# Nanobody swaps against a Leptospira yasudae hydrolase

The target is an isochorismatase family cysteine hydrolase from Leptospira yasudae.

Target sequence: MKNALIVNDFQKDFTSDNGFYAKRHPNRRKIIEAKTNLRSLLRSERSFDRYIIASNYKENQFEEDLSMCIPNTEGHELDFELSDTTNLFYKEEHSIFSNRKLTEELQQENYDSLFLTGFLAEYCVYKSALDSFNLGLNTYIIPECIGTADEKYESSIQKIQELGAKSISLTEFQMSFIESNP

Starting nanobody, numbered sequentially: EVQLVESGGGLVQPGGSLRLSCAASGVTFEIEKMGWFRQAPGKGREFVATHDIYNGKERTNYADSVKGRFTISRDNAGNSVYLQMNSLRAEDTAVYYCLFIIIISPEDGYARIYWGQGTQVTVSS

Predicted complex (target, then binder):
């Protein structure tokens, strides 16, 4: 079996207490839970390939005064640590499939399943799930590893599931795909 | 093939100074960012300092715990980054890792994060 873990927009402007999103959205329990769970997954011994995607946005890209994940700012930095060499894909739009090289690699590698995680549920994760479905890729979400503002979380997960995306719990994913290293 | 080699660690008394170096070889395109991270026993890897170029100007960022004591700099000719550490404290004891983010294919939006092997810094009386 060959599986891929997709980690989207795990960047300080989305996830850090000092990031752009935290300044506008005080109710962020679902973001904090997702980043804690993702950090745990990223430390585990690999039984899957990892794809780290980060946004390179411009000032006011989606609306006036919305400036986040701008290259060479603290908010653009990844909000987790890896201890090994890691491939990194950049995107300038919501969907991860806007990156052509990433799209070609995911289609060429014949993964049995893609596991979609990251931020924000109603934007980049939703759009990526939609594109993954339209590309015929077998895609799951891990809801405990997806975040957005608390008031938007449940409806956003529901909308992703309504696209036809399958869900797997974090516990079931860990039991199925993580090699324990006691 | 990109390789990073750190040097300059060691044992030093509190209040002392060390200079860490990290050299990158095998770089075929552009270095987007250089930095230093550290890891104390039983802890996760912690940000220390970064250096990049933004709008043609050098830009540096530091963790609050090291501001005013540590200085990051680079050698343009050798693809090297340095960390000058002054006024060292016991809590600075850690393995220090250099980090380079190197653009592999700008047209494909593809880069790679490279870590050095680490160099031990011990601050003890």

All structures and binding effects here are computed estimates that only experiments could confirm.

## K33S/I53V/D108E

Q: Does K33S/I53V/D108E leave predicted binding unchanged from the starting design, our parent sequence?

A: No, it goes down, and the candidate has no reliable pose. In the parent, K33 in CDR1 forms a salt bridge with target E77, I53 in CDR2 grazes target N72, and D108 in CDR3 touches target K101 while its backbone hydrogen-bonds to target N99. Serine cannot make that salt bridge, a plausible cause.

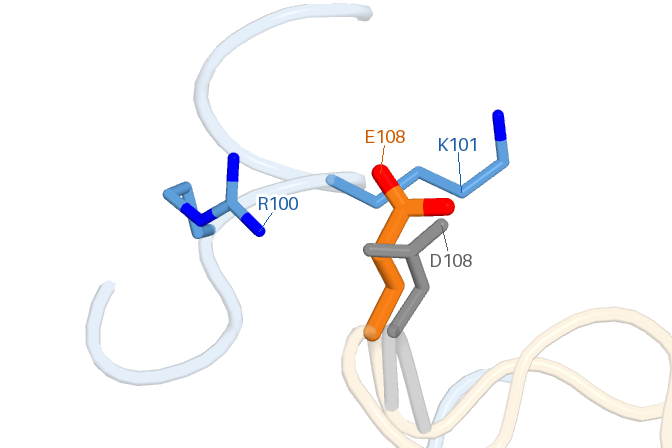
D108E near target R100 and K101, with the old side chain gray, the new one orange and target residues blue. The close-ups each come from a single predicted structure, whose polar contacts are dashed; some don't hold up in repeat predictions, and the text doesn't count them.

## R59L/D108Y/A111V

Q: Would the R59L/D108Y/A111V variant be expected to bind better or worse than the parent sequence?

A: Worse, with its placement uncertain. Leucine cannot reproduce the hydrogen bond from R59 in CDR2 to the backbone of target N72. Branched valine might also disturb A111 in CDR3, which pairs backbone to backbone with target L88.

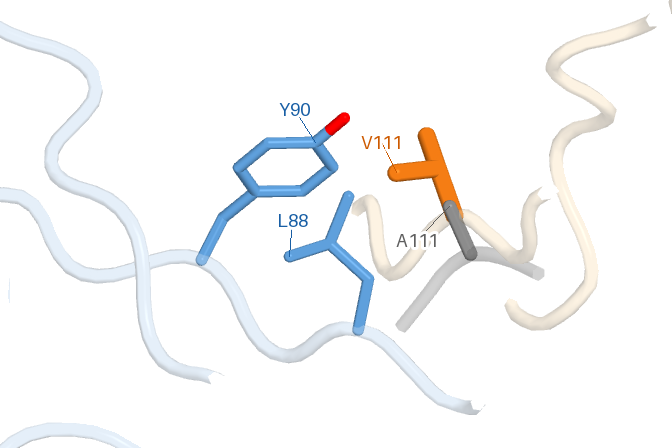
A111V overlaid on the parent's pose, with target L88 and Y90.

## I101F/G109F

Q: Does I101F/G109F cost us any predicted binding?

A: Yes, binding is lost and no clear pose emerges. In CDR3, I101 brushes target Y90, while the G109 backbone hydrogen-bonds to target Y90 and N99. Aromatic rings may crowd this close approach.

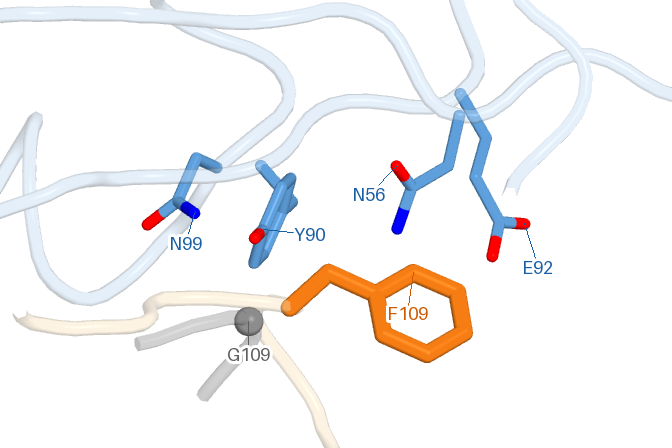
G109F overlaid on the parent's pose, with target N56, Y90, E92 and N99.

## T50H/A111M/R112T

Q: If we make T50H/A111M/R112T, do we lose predicted affinity?

A: Yes, it falls, and the complex cannot be modelled reliably. T50 in CDR2 has no lasting contact, but R112 in CDR3 rests against target T85 and hydrogen-bonds to target N87. Threonine may lack the reach, and methionine could disrupt the neighboring backbone pairing.

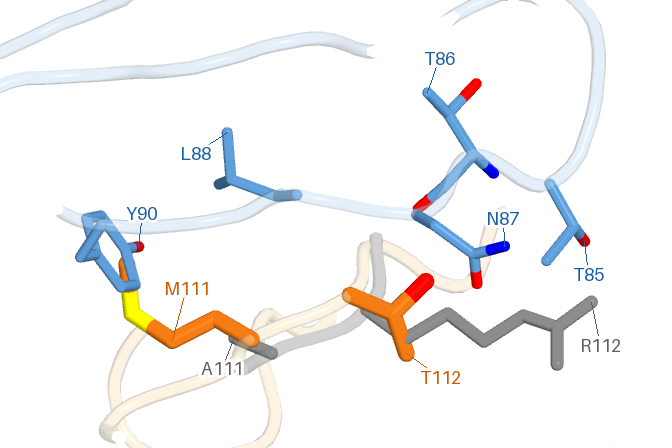
A111M/R112T overlaid on the parent's pose, with target T85 through L88 and Y90.

## Y54E/R112S

Q: Does Y54E/R112S leave computed binding unchanged?

A: No, it goes down, leaving the pose in doubt. The candidate gives up the CDR2 tyrosine lying against target N72 and the arginine reaching target T85 and N87. Either loss could matter.

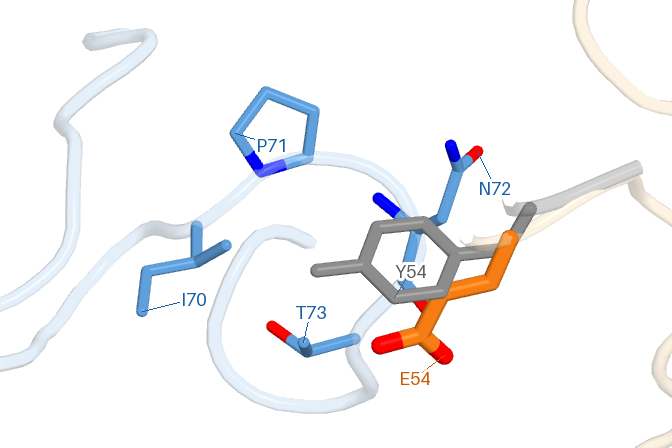
Y54E overlaid on the parent's pose, with target I70 through T73.

## Y54H/R59E/D108P

Q: Is Y54H/R59E/D108P predicted to bind better or worse than the parent sequence?

A: Worse, without a trustworthy pose. Y54 and R59 both meet target N72, and glutamate cannot donate arginine's hydrogen bond. Proline may also stiffen CDR3 awkwardly where its backbone meets target N99.

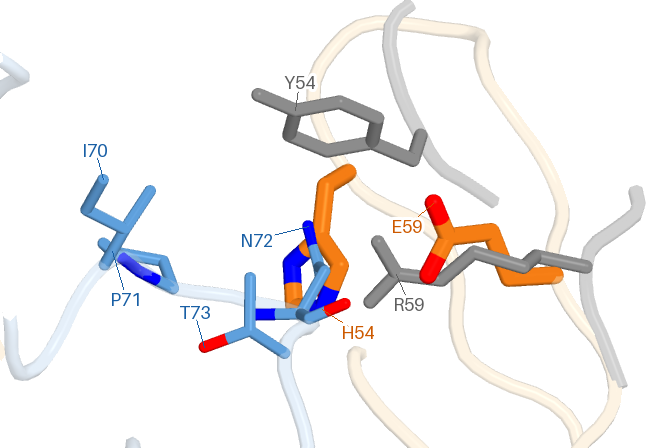
Y54H/R59E overlaid on the parent's pose, with target I70 through T73.

## K33E/G109D

Q: Does K33E/G109D cost us anything in modelled binding?

A: Yes, binding drops and the placement becomes unclear. Reversing the charge of K33 probably turns attraction to target E77 into repulsion. Aspartate also brings a charge to where G109 approaches target Y90 and N99.

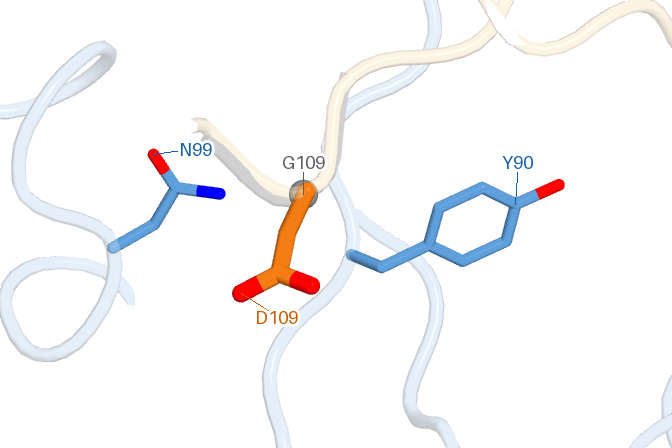
G109D with target Y90 and N99.

## K33P/Y54L/D108L

Q: If we make K33P/Y54L/D108L, is affinity expected to fall?

A: Yes, and no dependable pose remains. The swaps remove the lysine paired with target E77, the ring against target N72 and the aspartate beside target K101. Nonpolar replacements may suit these polar partners poorly.

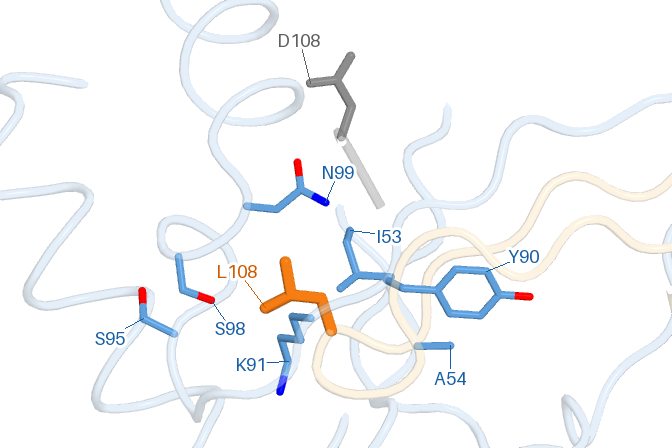
D108L overlaid on the parent's pose, with nearby target residues including Y90, K91 and N99.

## E30D/I53V/D108E

Q: Does E30D/I53V/D108E leave predicted binding unchanged?

A: Yes, about unchanged, so the parent sequence stays. Position 30 in CDR1 still has no lasting contact, V53 grazes target N72, and E108 retains the contacts with target N99 and K101. Since I53V/D108E is tolerated here, K33S becomes the likely cause of the first candidate's decline.

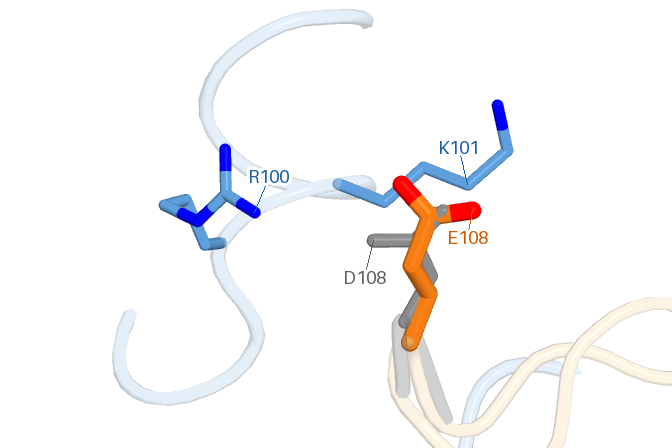
D108E with target R100 and K101.

## D52S/E107S/I113L

Q: Would D52S/E107S/I113L be expected to bind better or worse than the parent sequence?

A: Far better, and it becomes the parent sequence. In CDR2, S52 hydrogen-bonds to target N72, where aspartate had no lasting contact, and Y54 now also meets target P71. In CDR3, L113 keeps the backbone bond to target T86 and extends its packing from target L88 to T85 and T86. Position 107 makes no stable contact either way. A small hydroxyl and a differently branched hydrophobe seem to fit better, though their contributions cannot be separated.

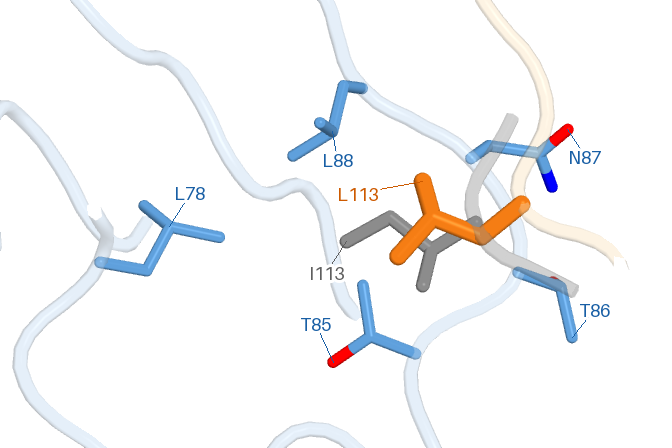
I113L with target L78 and T85 through L88.

## I53V/G109E/A111G

Q: Does I53V/G109E/A111G cost us any predicted binding?

A: Yes, a great deal, and the pose is unresolved. I53V was tolerated earlier, which points toward the positions paired with the backbone of target Y90 and L88. Glutamate may fit poorly at 109, while glycine may make 111 too flexible.

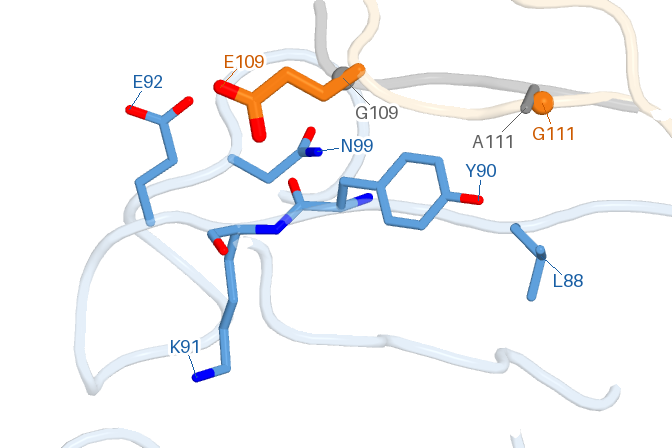
G109E/A111G overlaid on the parent's pose, with target L88, Y90, K91, E92 and N99.

## K33Y/R112K

Q: If we make K33Y/R112K, do we lose computed affinity?

A: Yes, it falls sharply, with no convincing pose. In this parent, K33 only skims target E77, and R112 only skims target T86 and N87. Such light contacts do not explain so large a drop.

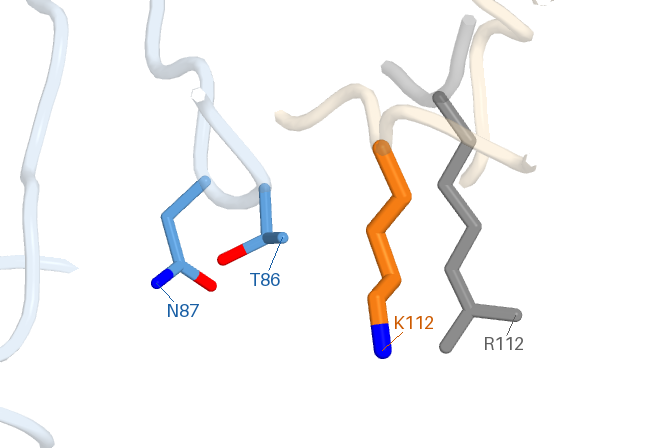
R112K with target T86 and N87.

## K33Q/R59Y/Y110N

Q: Does K33Q/R59Y/Y110N leave modelled binding unchanged?

A: No, it goes far down and the placement is uncertain. Y110 in CDR3 hydrogen-bonds to target N87 and nestles against target N87, F89 and K101, a surface asparagine probably cannot cover. Replacing K33 near target E77 and R59 against target N72 may contribute.

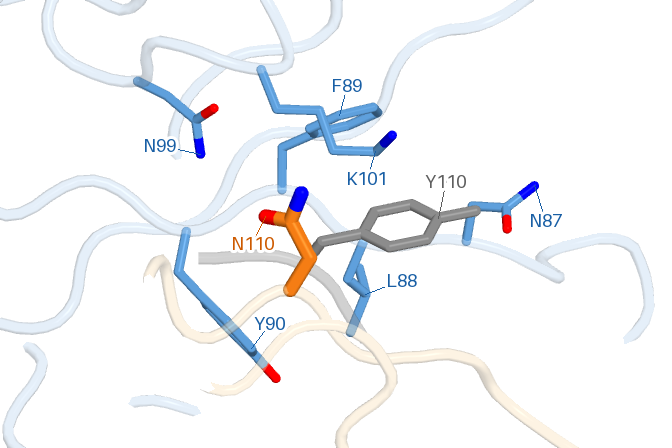
Y110N overlaid on the parent's pose, with target N87 through Y90, N99 and K101.

## T50V/S52L/Y110S

Q: Is T50V/S52L/Y110S predicted to bind better or worse than the parent sequence?

A: Far worse, with no settled pose. T50 has no stable contact, but leucine forfeits the S52 hydrogen bond to target N72, and serine removes the Y110 ring from target F89 and K101. Both losses are plausible causes.

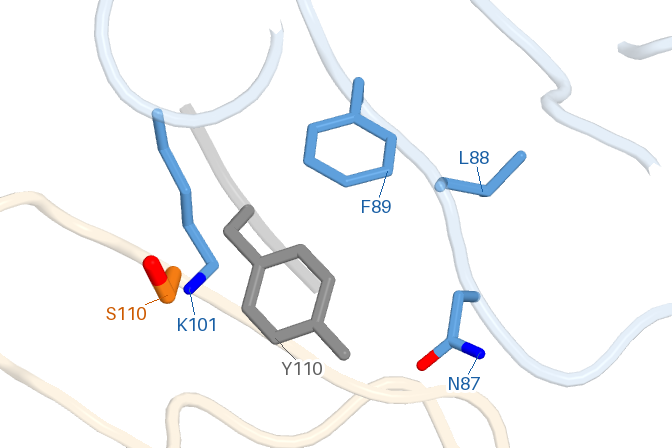
Y110S overlaid on the parent's pose, with target N87, L88, F89 and K101.

## I53S/D108R

Q: Does I53S/D108R cost us anything in predicted binding?

A: No, it gains binding and becomes the parent sequence. S53 still grazes target N72, while R108 gives up target N99 and K101 and merely brushes target Y90. Elsewhere, L113 gains contact with target L82, and the binder's R45 leaves target S83. The binder may settle slightly differently, but these contacts do not clearly explain the gain.

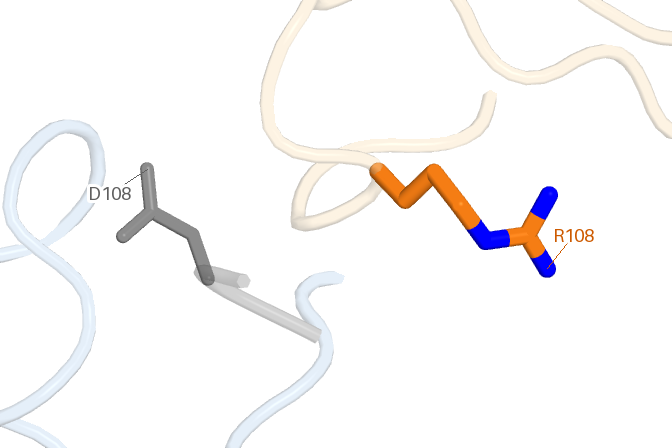
D108R with the old binder overlaid on the new pose and no target residue close enough to draw.

## N55D/I104R/G109N

Q: If we make N55D/I104R/G109N, do we lose predicted affinity?

A: No, we gain it, and the swaps are kept. Positions 55 in CDR2 and 104 in CDR3 have no lasting contact before or after. N109 preserves the backbone bonds to target Y90 and N99, and its side chain now lies against and hydrogen-bonds to target N99. That neutral amide is the likeliest contributor, though it is never tried alone.

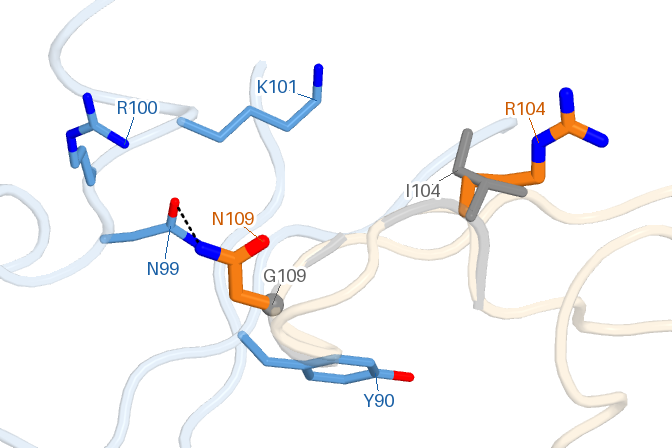
G109N/I104R with target Y90, N99, R100 and K101.

## What the target wants

The best design carries D52S/I53S/N55D/I104R/E107S/D108R/G109N/I113L. It is predicted to bind far better than the start, with a confidently modelled interface.

Final sequence: EVQLVESGGGLVQPGGSLRLSCAASGVTFEIEKMGWFRQAPGKGREFVATHSSYDGKERTNYADSVKGRFTISRDNAGNSVYLQMNSLRAEDTAVYYCLFIIIRSPSRNYARLYWGQGTQVTVSS

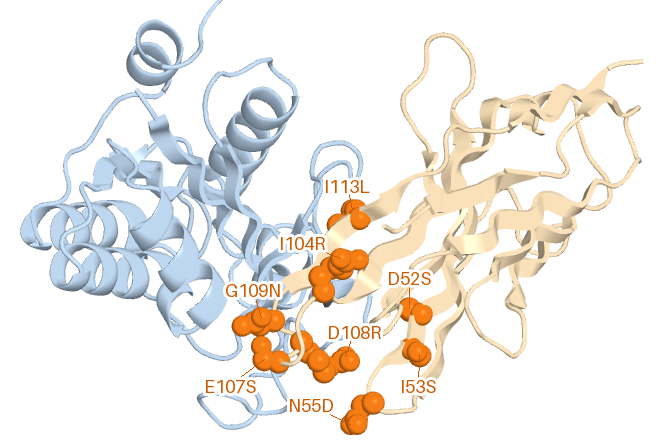
The final complex, with the target pale blue, the binder pale orange and side chains that differ from the start as orange spheres.

The predictions favor a CDR3 whose backbone at 109, 111 and 113 pairs with target Y90, L88 and T86. Its preferred side chains are asparagine at 109 for target N99, tyrosine at 110 against target F89 and K101, alanine at 111, and leucine at 113 against target L82 and L88. Framework W115 meets target L82 and S83, and E32 in CDR1 hydrogen-bonds to target Y90.

In CDR2, they favor a small hydroxyl at 52 and an aromatic ring at 54 around target N72, which the K57 backbone also hydrogen-bonds. Arginine at 59 lies against target N72 and T73 and forms a salt bridge with target E77.

The predictions argue against shrinking Y110, putting aromatic or acidic residues at 109, or replacing K33, R59, A111 or R112, while 53 and 108 look more flexible. Every candidate combines swaps, so each single-position preference remains an inference.